# A minibinder against an Rv2179c-like exoribonuclease domain

The target was the 3'-5' exoribonuclease Rv2179c-like domain-containing protein.

Target sequence: MAVPKVYPKKANIVVDIETLDTAHNAATIDIAAVSLYEVEGLPRYFNVKIKPSQYLGHAAFSANNATRDFHEKQNPGYVQECEEIGLTIQEAALALFAFMQSYNDVFELHCWSQGKDFDFPILSNFMKVAELDVPWNYGKVHCLRDLVWLNPKCRIYPEAGSVKHKALPDAVFEARQLHEVVQSNSWYQRLMS

Starting binder: DERREFIKELKKKMKTLRKLIKMIAKAIKRSKNPSSKKQLAQVLEFLLRSFEIIERRIERARR

The predicted pose of the binder on its target:
């Protein structure tokens, strides 16, 4: 008898962003979202960049030179790459909404970030300024940092020379971290399905 | 009746998804940047996949 495939009732999406400040109204230049598992042929990976020049003089967003200098030091040319290939604020907000809603329409949407008190408040402001609703439920937004703190033996570390401080590589790594915790305990596996 | 309510909820989601598909299609049409068009087209694929999944769920529920 073939083992039946059980479709997850929940989708677990890990989100990472890169910004030009650390306040709740920080300008966002790179957004990534990664589904923990491949489900029903939906794309696992989402990544859009936002042109930073749109934030110059923008009353709703904050940016600072120290954060720009950090990005240039960590990944020379990265902010310029976001300028060259980035979307408008409205395009990026609509793209993010569409990706998250495509999961929310089919599954119970659960979102994760490291730590949820940074990425999700900033993204909520971003969506509000773009005049879009958020597709996630505040009660289903989770903190990966707290989960790892409670499960310290599951902590993984990036490989030497891996890319850091870009949204997609960071989100992929964080999804692997979440996976390690989930696999450590059958209760977590049941809870997250 | 539970089956009927389930299908009704799925049809409601399809209606919302059709609206979103139209919004993305308009954004693609308005965009002058080939990179933006390509990125938005990928988003449209996400929505079409979600729509297809909901259709299959309705078909299964009607059996």
């Amino acid at each position: 008898m073939a083992v039946p495939k059980v479709y997850p009732k929940k989708a677990n999406i890990v989100v990472d962003i890169e910004t030009l400040d650390t306040a709740h109204n920080a300008a966002t230049i790179d957004i990534a979202a990664v589904s923990l598992y491949e489900v029903e042929g939906l794309p696992r990976y989402f990544n859009v960049k936002i042109k930073p020049s749109q934030y110059l003089g923008h009353a709703a967003f904050s940016a600072n030179n120290a954060t720009r200098d950090f990005h240039e030091k960590q990944n020379p040319g990265y902010v310029q790459e976001c300028e060259e290939i980035g979307l408008t604020i409205q395009e990026a907000a609509l793209a993010l909404f569409a990706f998250m809603q495509s999961y929310n329409d089919v599954f119970e949407l659960h979102c994760w970030s490291q730590g949820k008190d940074f990425d999700f408040p900033i993204l909520s402001n971003f969506m509000k300024v773009a005049e879009l609703d958020v597709p996630w439920n505040y009660g289903k937004v989770h903190c990966l940092r707290d989960l790892v703190w409670l499960n310290p033996k599951c902590r993984i570390y990036p490989e030497a020379g891996s890319v850091k401080h870009k949204a997609l590589p960071d989100a992929v790594f964080e999804a692997r971290q979440l996976h390690e915790v989930v696999q450590s305990n059958s209760w977590y596996q049941r809870l997250m399905s | 009746d539970e089956r009927r309510e389930f299908i009704k909820e799925l049809k409601k989601k399809m209606k919302t998804l059709r609206k979103l598909i139209k919004m993305i299609a308009k954004a693609i049409k308005r965009s002058k940047n080939p990179s933006s068009k390509k990125q938005l087209a990928q988003v449209l694929e996400f929505l079409l996949r979600s729509f297809e999944i909901i259709e299959r769920r309705i078909e299964r529920a009607r059996r």

All structures and changes in binding described here were predicted by computation, and none was measured.

## The second helix and its neighbors

Step 1 gave the binder methionine in place of Leu17 and phenylalanine in place of Leu40. It ranked far lower than the starting design, the initial reference. Leu17 had only grazed target Asp105, while Leu40 had rested against target Glu91. The variant had no reliable bound pose, so crowding by the rigid ring was only a possibility.

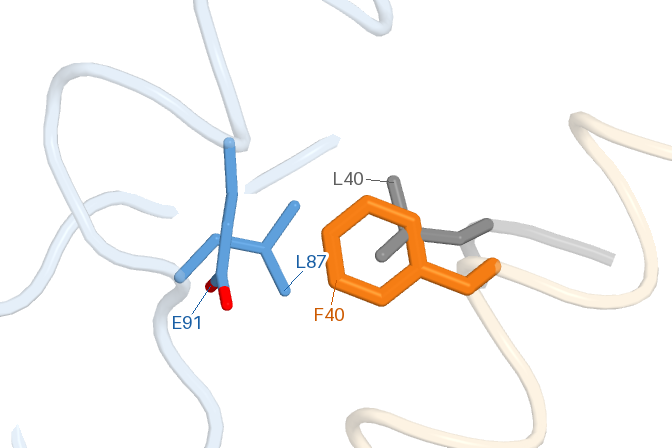
Phenylalanine in place of Leu40 near target Leu87 and Glu91, with the old side chain gray, the new one orange and target residues blue. Dashes in these pictures mark polar contacts in a single prediction; the description keeps to bonds found in a majority of the models.

Step 2 combined asparagine in place of Ser35, methionine in place of Leu47, glutamine in place of Ser50 and leucine in place of Arg57. The predicted effect was strongly negative, with no credible complex. Ser35 had been marginal, but Leu47 had touched target Ala98 and Ser50 had hydrogen-bonded to the backbone of target Ser102. Arg57 had formed a salt bridge with target Glu40 and a hydrogen bond to the backbone of target Val106, neither of which leucine could supply.

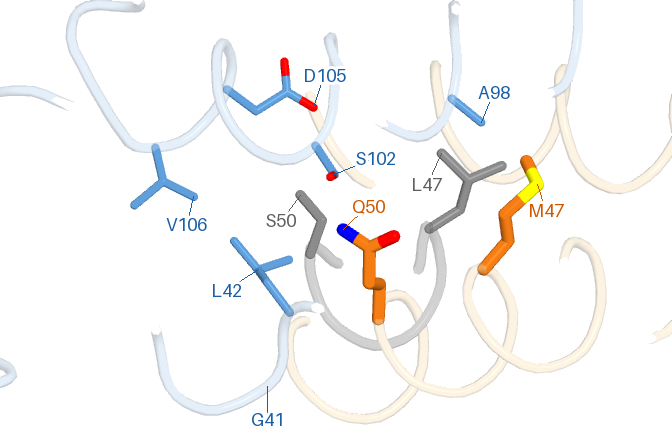
Glutamine in place of Ser50 and methionine in place of Leu47, with target Leu42, Ala98, Ser102 and Val106.

With leucine in place of Ile53 and lysine in place of Arg56, step 3 underperformed badly in silico. Ile53 had nestled against target Glu40, Leu42 and Val106, whereas Arg56 had no lasting partner. The contacts did not explain why such conservative mutations left no dependable pose.

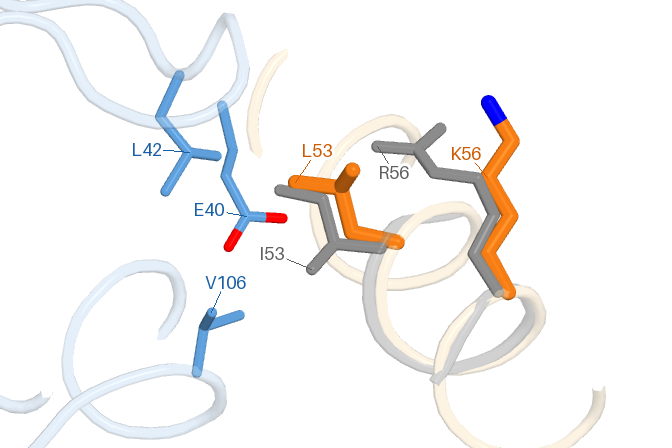
Leucine in place of Ile53 and lysine in place of Arg56, overlaid on the reference pose near target Glu40, Leu42 and Val106.

Step 4, alanine in place of Ser50 and phenylalanine in place of Arg57, ranked far lower. Both mutations removed polar groups from residues that had hydrogen-bonded to the target's backbone, and the charge facing target Glu40 went too. No convincing complex emerged.

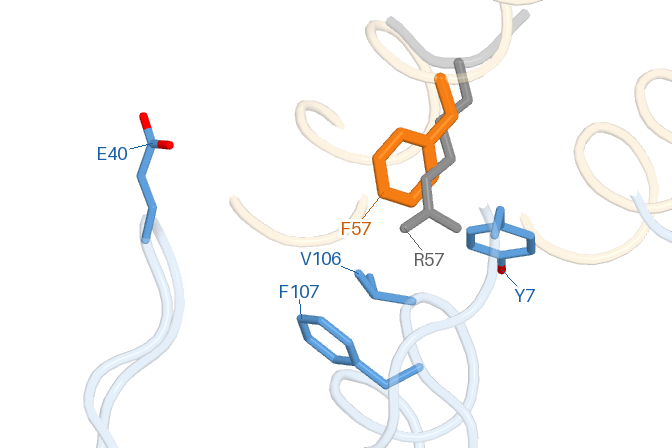
Phenylalanine in place of Arg57, with target Tyr7, Glu40, Val106 and Phe107.

Step 5 introduced glutamine in place of Lys13, glycine in place of Thr16, histidine in place of Phe46 and alanine in place of Arg57. Its predicted effect was heavily negative, and its placement uncertain. Lys13 had bonded to the backbone of target Asp105, and Phe46 had lain against target Pro43 and Phe99, a nonpolar surface probably less suited to histidine. Thr16 had made no regular contact, though glycine can loosen a helix.

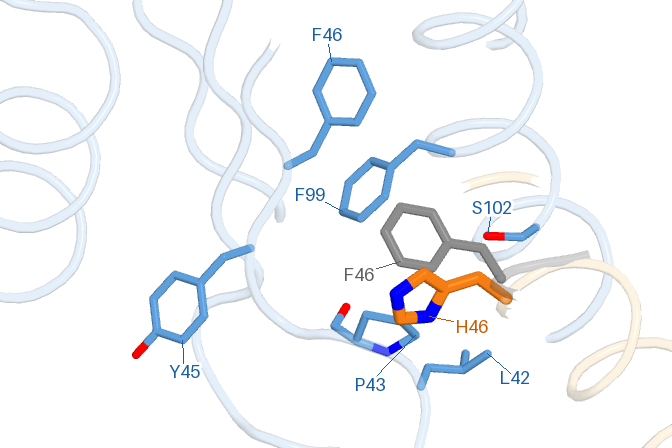
Histidine in place of Phe46, overlaid on the reference pose near target Pro43, Phe46 and Phe99.

Threonine in place of Arg49 and alanine in place of Arg57 made up step 6, which greatly underperformed in silico and found no clear pose. Arg49 had hydrogen-bonded to the backbone of target Gly41, next to Arg57's salt-bridge partner. The shorter side chains presumably could not reach that stretch.

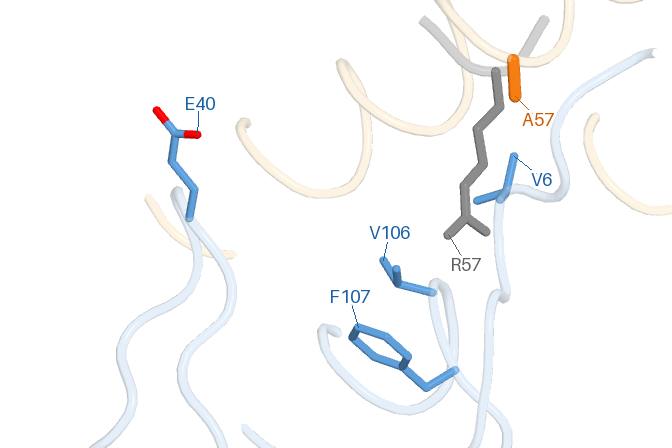
Alanine in place of Arg57, with target Glu40, Val106 and Phe107.

Step 7 brought methionine in place of Lys13, tyrosine in place of Ser31, phenylalanine in place of Val43 and valine in place of Ser50. It ranked far lower, without a trustworthy pose. Loop residue Ser31 had merely skimmed target Glu91, but Val43 had sat against target Ala95, where a ring may have been too large. The polar groups of Lys13 and Ser50 were also gone.

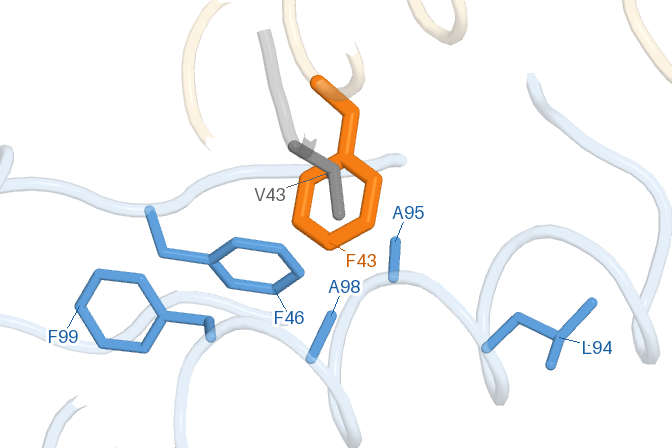
Phenylalanine in place of Val43, with target Leu94, Ala95, Ala98 and Phe99.

For step 8, glycine in place of Ser35 and leucine in place of Ser50, the predicted effect was strongly positive, and this design became the reference. Leu50 gave up serine's hydrogen bond but spread across target Leu42, Ser102 and Val106, plausibly fitting that largely nonpolar patch well. Gly35, like the serine, only brushed target Ile85. Nearby, however, binder Asn33 gained a hydrogen bond to the backbone of target Glu84, and binder Ser36 to those of target Ile85 and Gly86. Binder Ile53 and Arg57 lost touch with target Val106. Either mutation could have driven the gain.

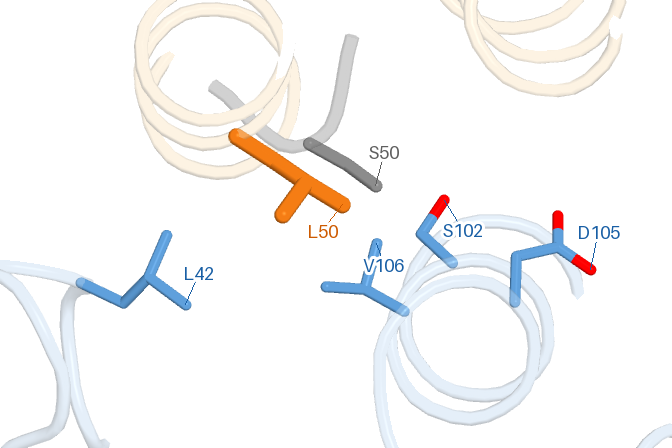
Leucine in place of Ser50, with target Leu42, Ser102, Asp105 and Val106.

## The central face and the first helix

Step 9 placed alanine in place of Gln39, proline in place of Phe46, glycine in place of Arg49 and tyrosine in place of Leu50. The variant ranked far below the new reference and had no credible pose. Gln39 had bonded to the backbones of target Lys49 and Ile85, and Phe46 had lain against target Leu42, Phe99 and Tyr103. Besides stripping away these side chains, the mutations put proline and glycine within the binding helix, probably destabilizing it.

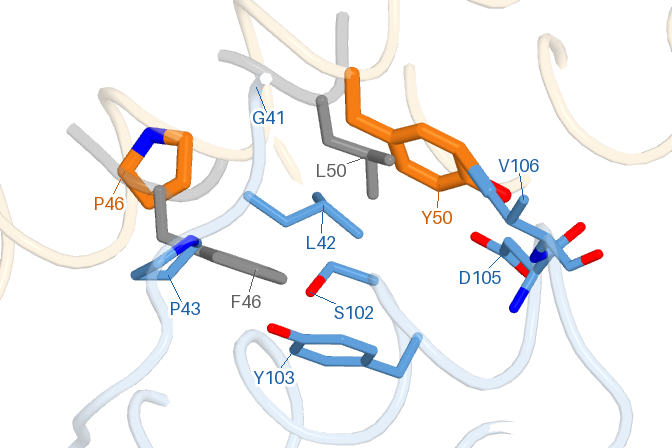
Tyrosine in place of Leu50 and proline in place of Phe46, with target Leu42, Pro43, Ser102, Tyr103 and Val106.

Step 10 carried alanine in place of Met23, serine in place of Ala27, serine in place of Asn33 and alanine in place of Arg57. In silico it underperformed severely, leaving the complex undefined. Ala27 had been peripheral, but Met23 had covered target Leu94, Asn33 had bonded to target Glu84, and Arg57 had paired with target Glu40. Shortening these dispersed anchors together may have cost too much.

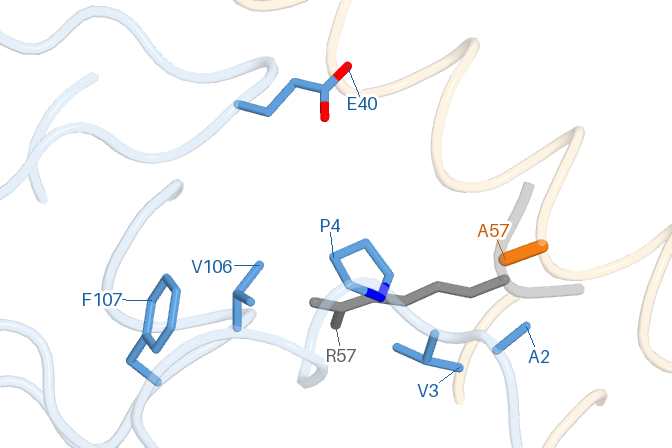
Alanine in place of Arg57, with target Pro4, Glu40, Val106 and Phe107.

Tyrosine in place of Leu20 and proline in place of Ile53, in step 11, had a negative predicted effect. The binder shifted, and Tyr20 lay against target Leu94 and Leu132, whereas leucine had met target Phe97 and Ala98. Pro53 lost isoleucine's hold on target Glu40 and Leu42, perhaps also bending the helix, and binder Lys13 left target Asp105. New packing around target Leu87 and Glu91 apparently did not compensate.

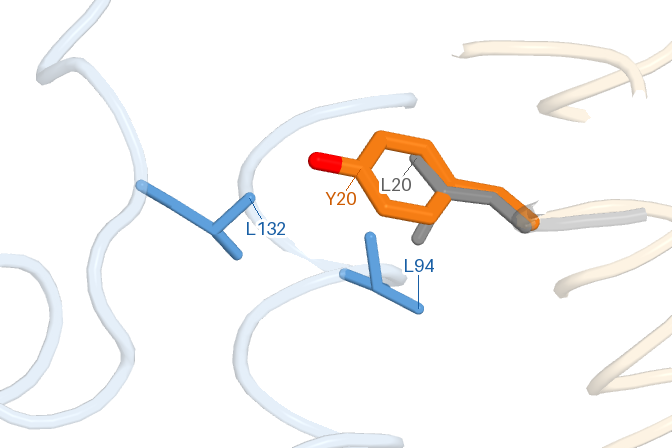
Tyrosine in place of Leu20 near target Leu94 and Leu132, with the old binder overlaid on the new pose.

Step 12 tried threonine in place of Ile24, arginine in place of Gln39, tryptophan in place of Leu40 and isoleucine in place of Arg57. It ranked far lower, and no pose could be trusted. Ile24 had rested on target Leu94 and Ala98, and Leu40 on target Leu87. Polar threonine and bulky tryptophan may have fitted these surfaces poorly, while Gln39's amide and Arg57's charge were lost as well.

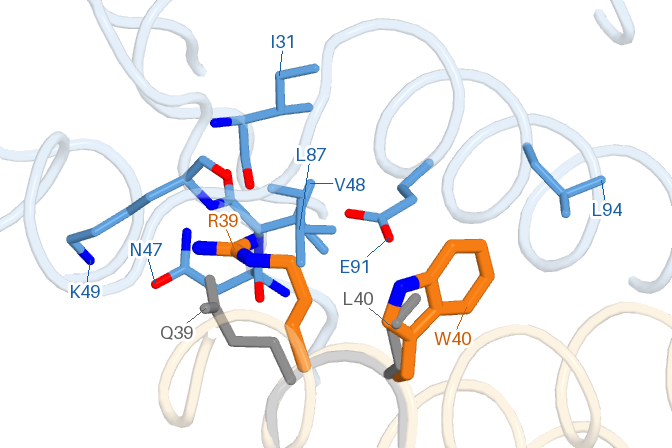
Tryptophan in place of Leu40 and arginine in place of Gln39, overlaid on the reference pose near target Val48, Lys49, Leu87 and Glu91.

## The two ends of the interface

Step 13 joined isoleucine in place of Met14, arginine in place of Ser36, lysine in place of Gln42 and lysine in place of Ile54. It outperformed the reference in silico and replaced it. Arg36 traded serine's backbone hydrogen bonds for packing on target Ile85 and a salt bridge with target Glu91. Lys54 paired with target Asp105, where isoleucine had touched target Val106. Lys42 only grazed target Asn47, and position 14 remained uninvolved. The pose shifted, taking binder Lys13 off target Asp105 and binder Leu20 from target Phe97 to Leu94. Charge pairing at both ends of the helix was a plausible cause, though no mutation was isolated.

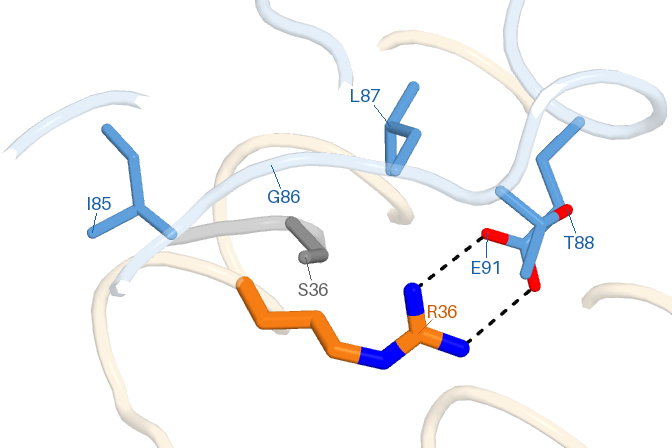
Arginine in place of Ser36, with target Ile85, Gly86, Leu87 and Glu91.

Step 14 added alanine in place of Lys8, lysine in place of Leu20, valine in place of Ile53 and glutamate in place of Arg60. It ranked higher and became the reference. Lys20 kept leucine's contact with target Leu94, as lysine's long hydrocarbon stem allows. Val53 touched only target Asp105, whereas isoleucine had also reached target Ser102 and Val106. Positions 8 and 60 stayed clear of the target. Binder Gln39 and Arg49 gained packing on target Ile85 and Pro43, respectively, but the contacts gave no clear explanation for the improvement.

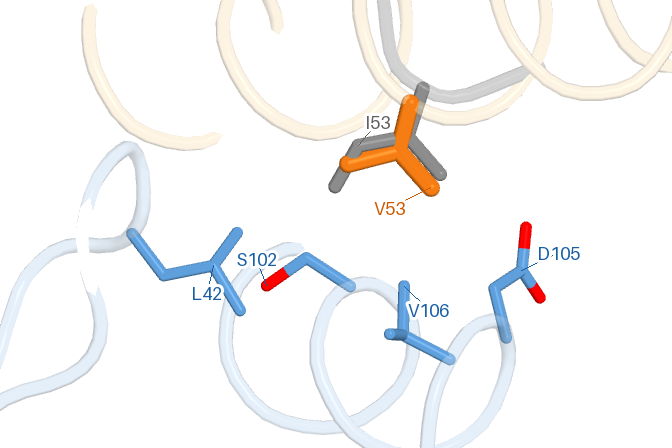
Valine in place of Ile53, with target Leu42, Ser102, Asp105 and Val106.

## Along the contact helix

In step 15, lysine in place of Arg36 and tyrosine in place of Phe46 had an essentially neutral predicted effect and were not kept. Lys36 preserved the salt bridge with target Glu91. Tyr46 retained the ring's contacts with target Pro43, Phe46 and Phe99, reached target Ala95, and hydrogen-bonded to the backbones of target Tyr45 and Asn47. Those bonds may only have repaid the cost of removing water from the hydroxyl.

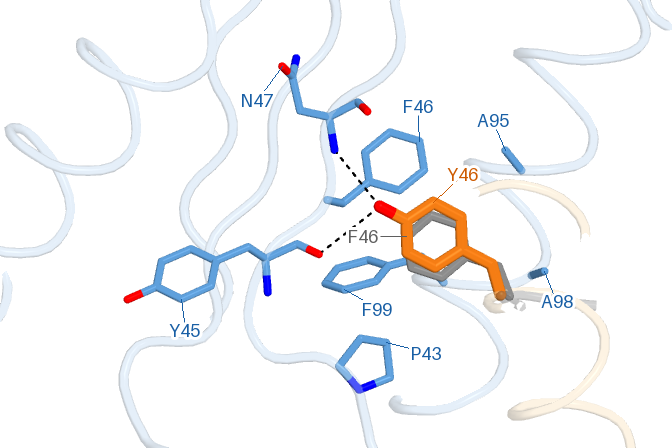
Tyrosine in place of Phe46, with target Pro43, Tyr45, Phe46, Asn47 and Phe99.

Step 16 used arginine in place of Asn33, asparagine in place of Lys42, and tryptophan in place of both Val43 and Leu47. It ranked far lower, with no reliable complex. Val43 had fitted against target Leu87 and Ala95, and Leu47 against target Ala98. Such close approaches to small alanines probably left no room for tryptophan. Asn33 and Lys42 had also supplied hydrogen bonds to the target's backbone, at Glu84 and Asn47.

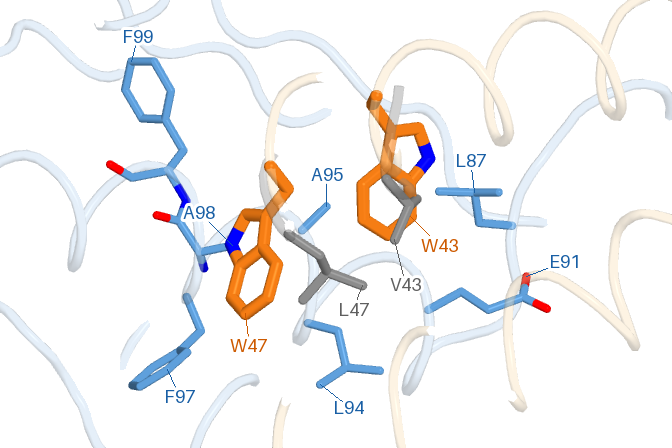
Tryptophan in place of Val43 and Leu47, overlaid on the reference pose near target Leu87, Leu94, Ala95 and Ala98.

Alanine in place of both Arg36 and Phe46, lysine in place of Arg49 and phenylalanine in place of Leu50 formed step 17. The predicted effect was sharply negative, and the pose unresolved. The alanines removed the charge facing target Glu91 and the ring on target Phe99. Leu50, by now against target Phe97, Ala98, Gln101 and Ser102, may also have occupied a site too tight for an aromatic.

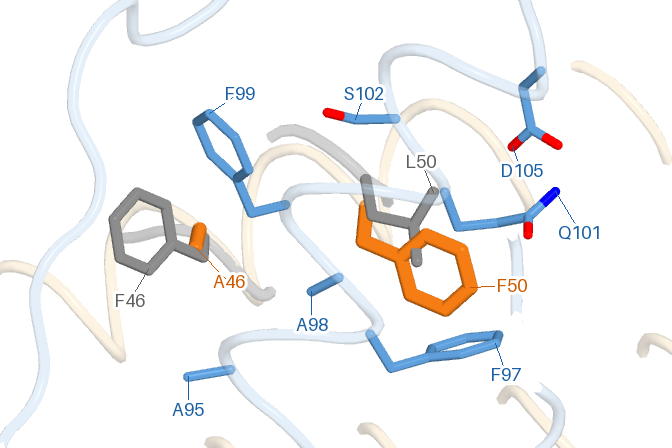
Phenylalanine in place of Leu50 and alanine in place of Phe46, with target Phe97, Ala98, Phe99, Gln101 and Ser102.

Step 18 comprised glutamate in place of Lys32, serine in place of Glu45, and alanine in place of both Arg57 and Arg63. It ranked about level with the reference, which stayed. Of these residues, only Arg57 had engaged the target, through packing and a salt bridge at Asp105, and alanine lost both. Earlier variants lacking Arg57 had all ranked far lower, but here binder Lys54 also paired with that aspartate, perhaps making the arginine dispensable.

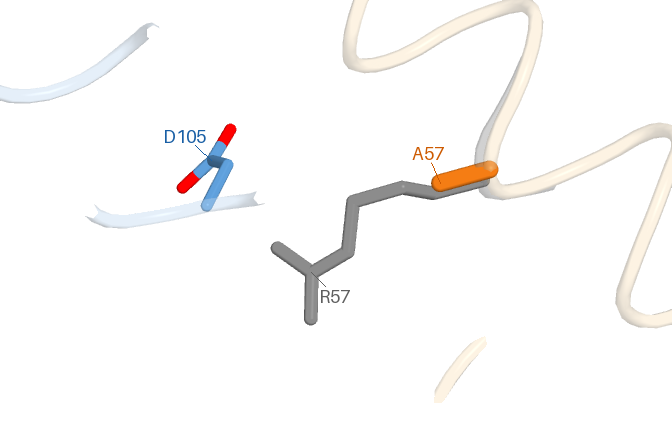
Alanine in place of Arg57, with target Asp105.

## What the target favored

The best design came from step 14 and carried the mutations of steps 8, 13 and 14. It ranked far above the start, with a confidently predicted interface.

Final binder: DERREFIAELKKKIKTLRKKIKMIAKAIKRSKNPGRKKQLAKVLEFLLRLFEVKERRIEEARR

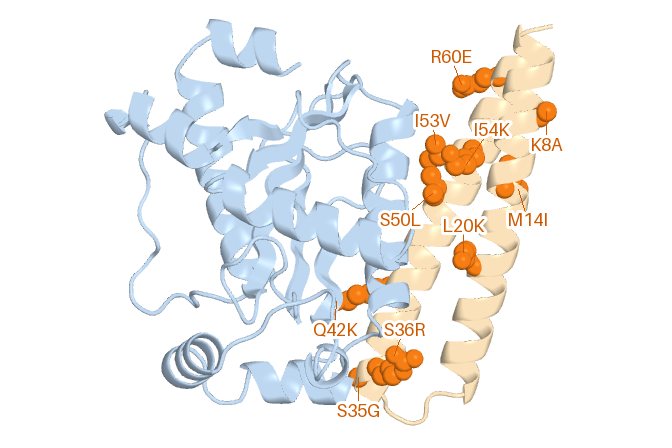
The final complex, with the target pale blue, the binder pale orange and side chains that differ from the start as orange spheres.

The predictions favored a binder whose second helix presented a closely fitted nonpolar face: Leu40 and Val43 around target Leu87 and Ala95, Leu47 on target Ala98, and Leu50 along target Phe97 to Ser102. Binder position 46 suited phenylalanine or tyrosine against target Pro43, Phe46 and Phe99.

Positive charge was favored at both ends, with arginine or lysine at binder position 36 for target Glu91, and Lys54 for target Asp105, where Arg57 appeared optional. Binder Asn33, Gln39 and Lys42 provided hydrogen bonds to the target's backbone.

The predictions disfavored variants with aromatics at binder positions 40, 43, 47 or 50, with proline in the contact helix, or without a six-membered ring at 46. Because mutations always came in groups, these preferences remained inferences from combinations.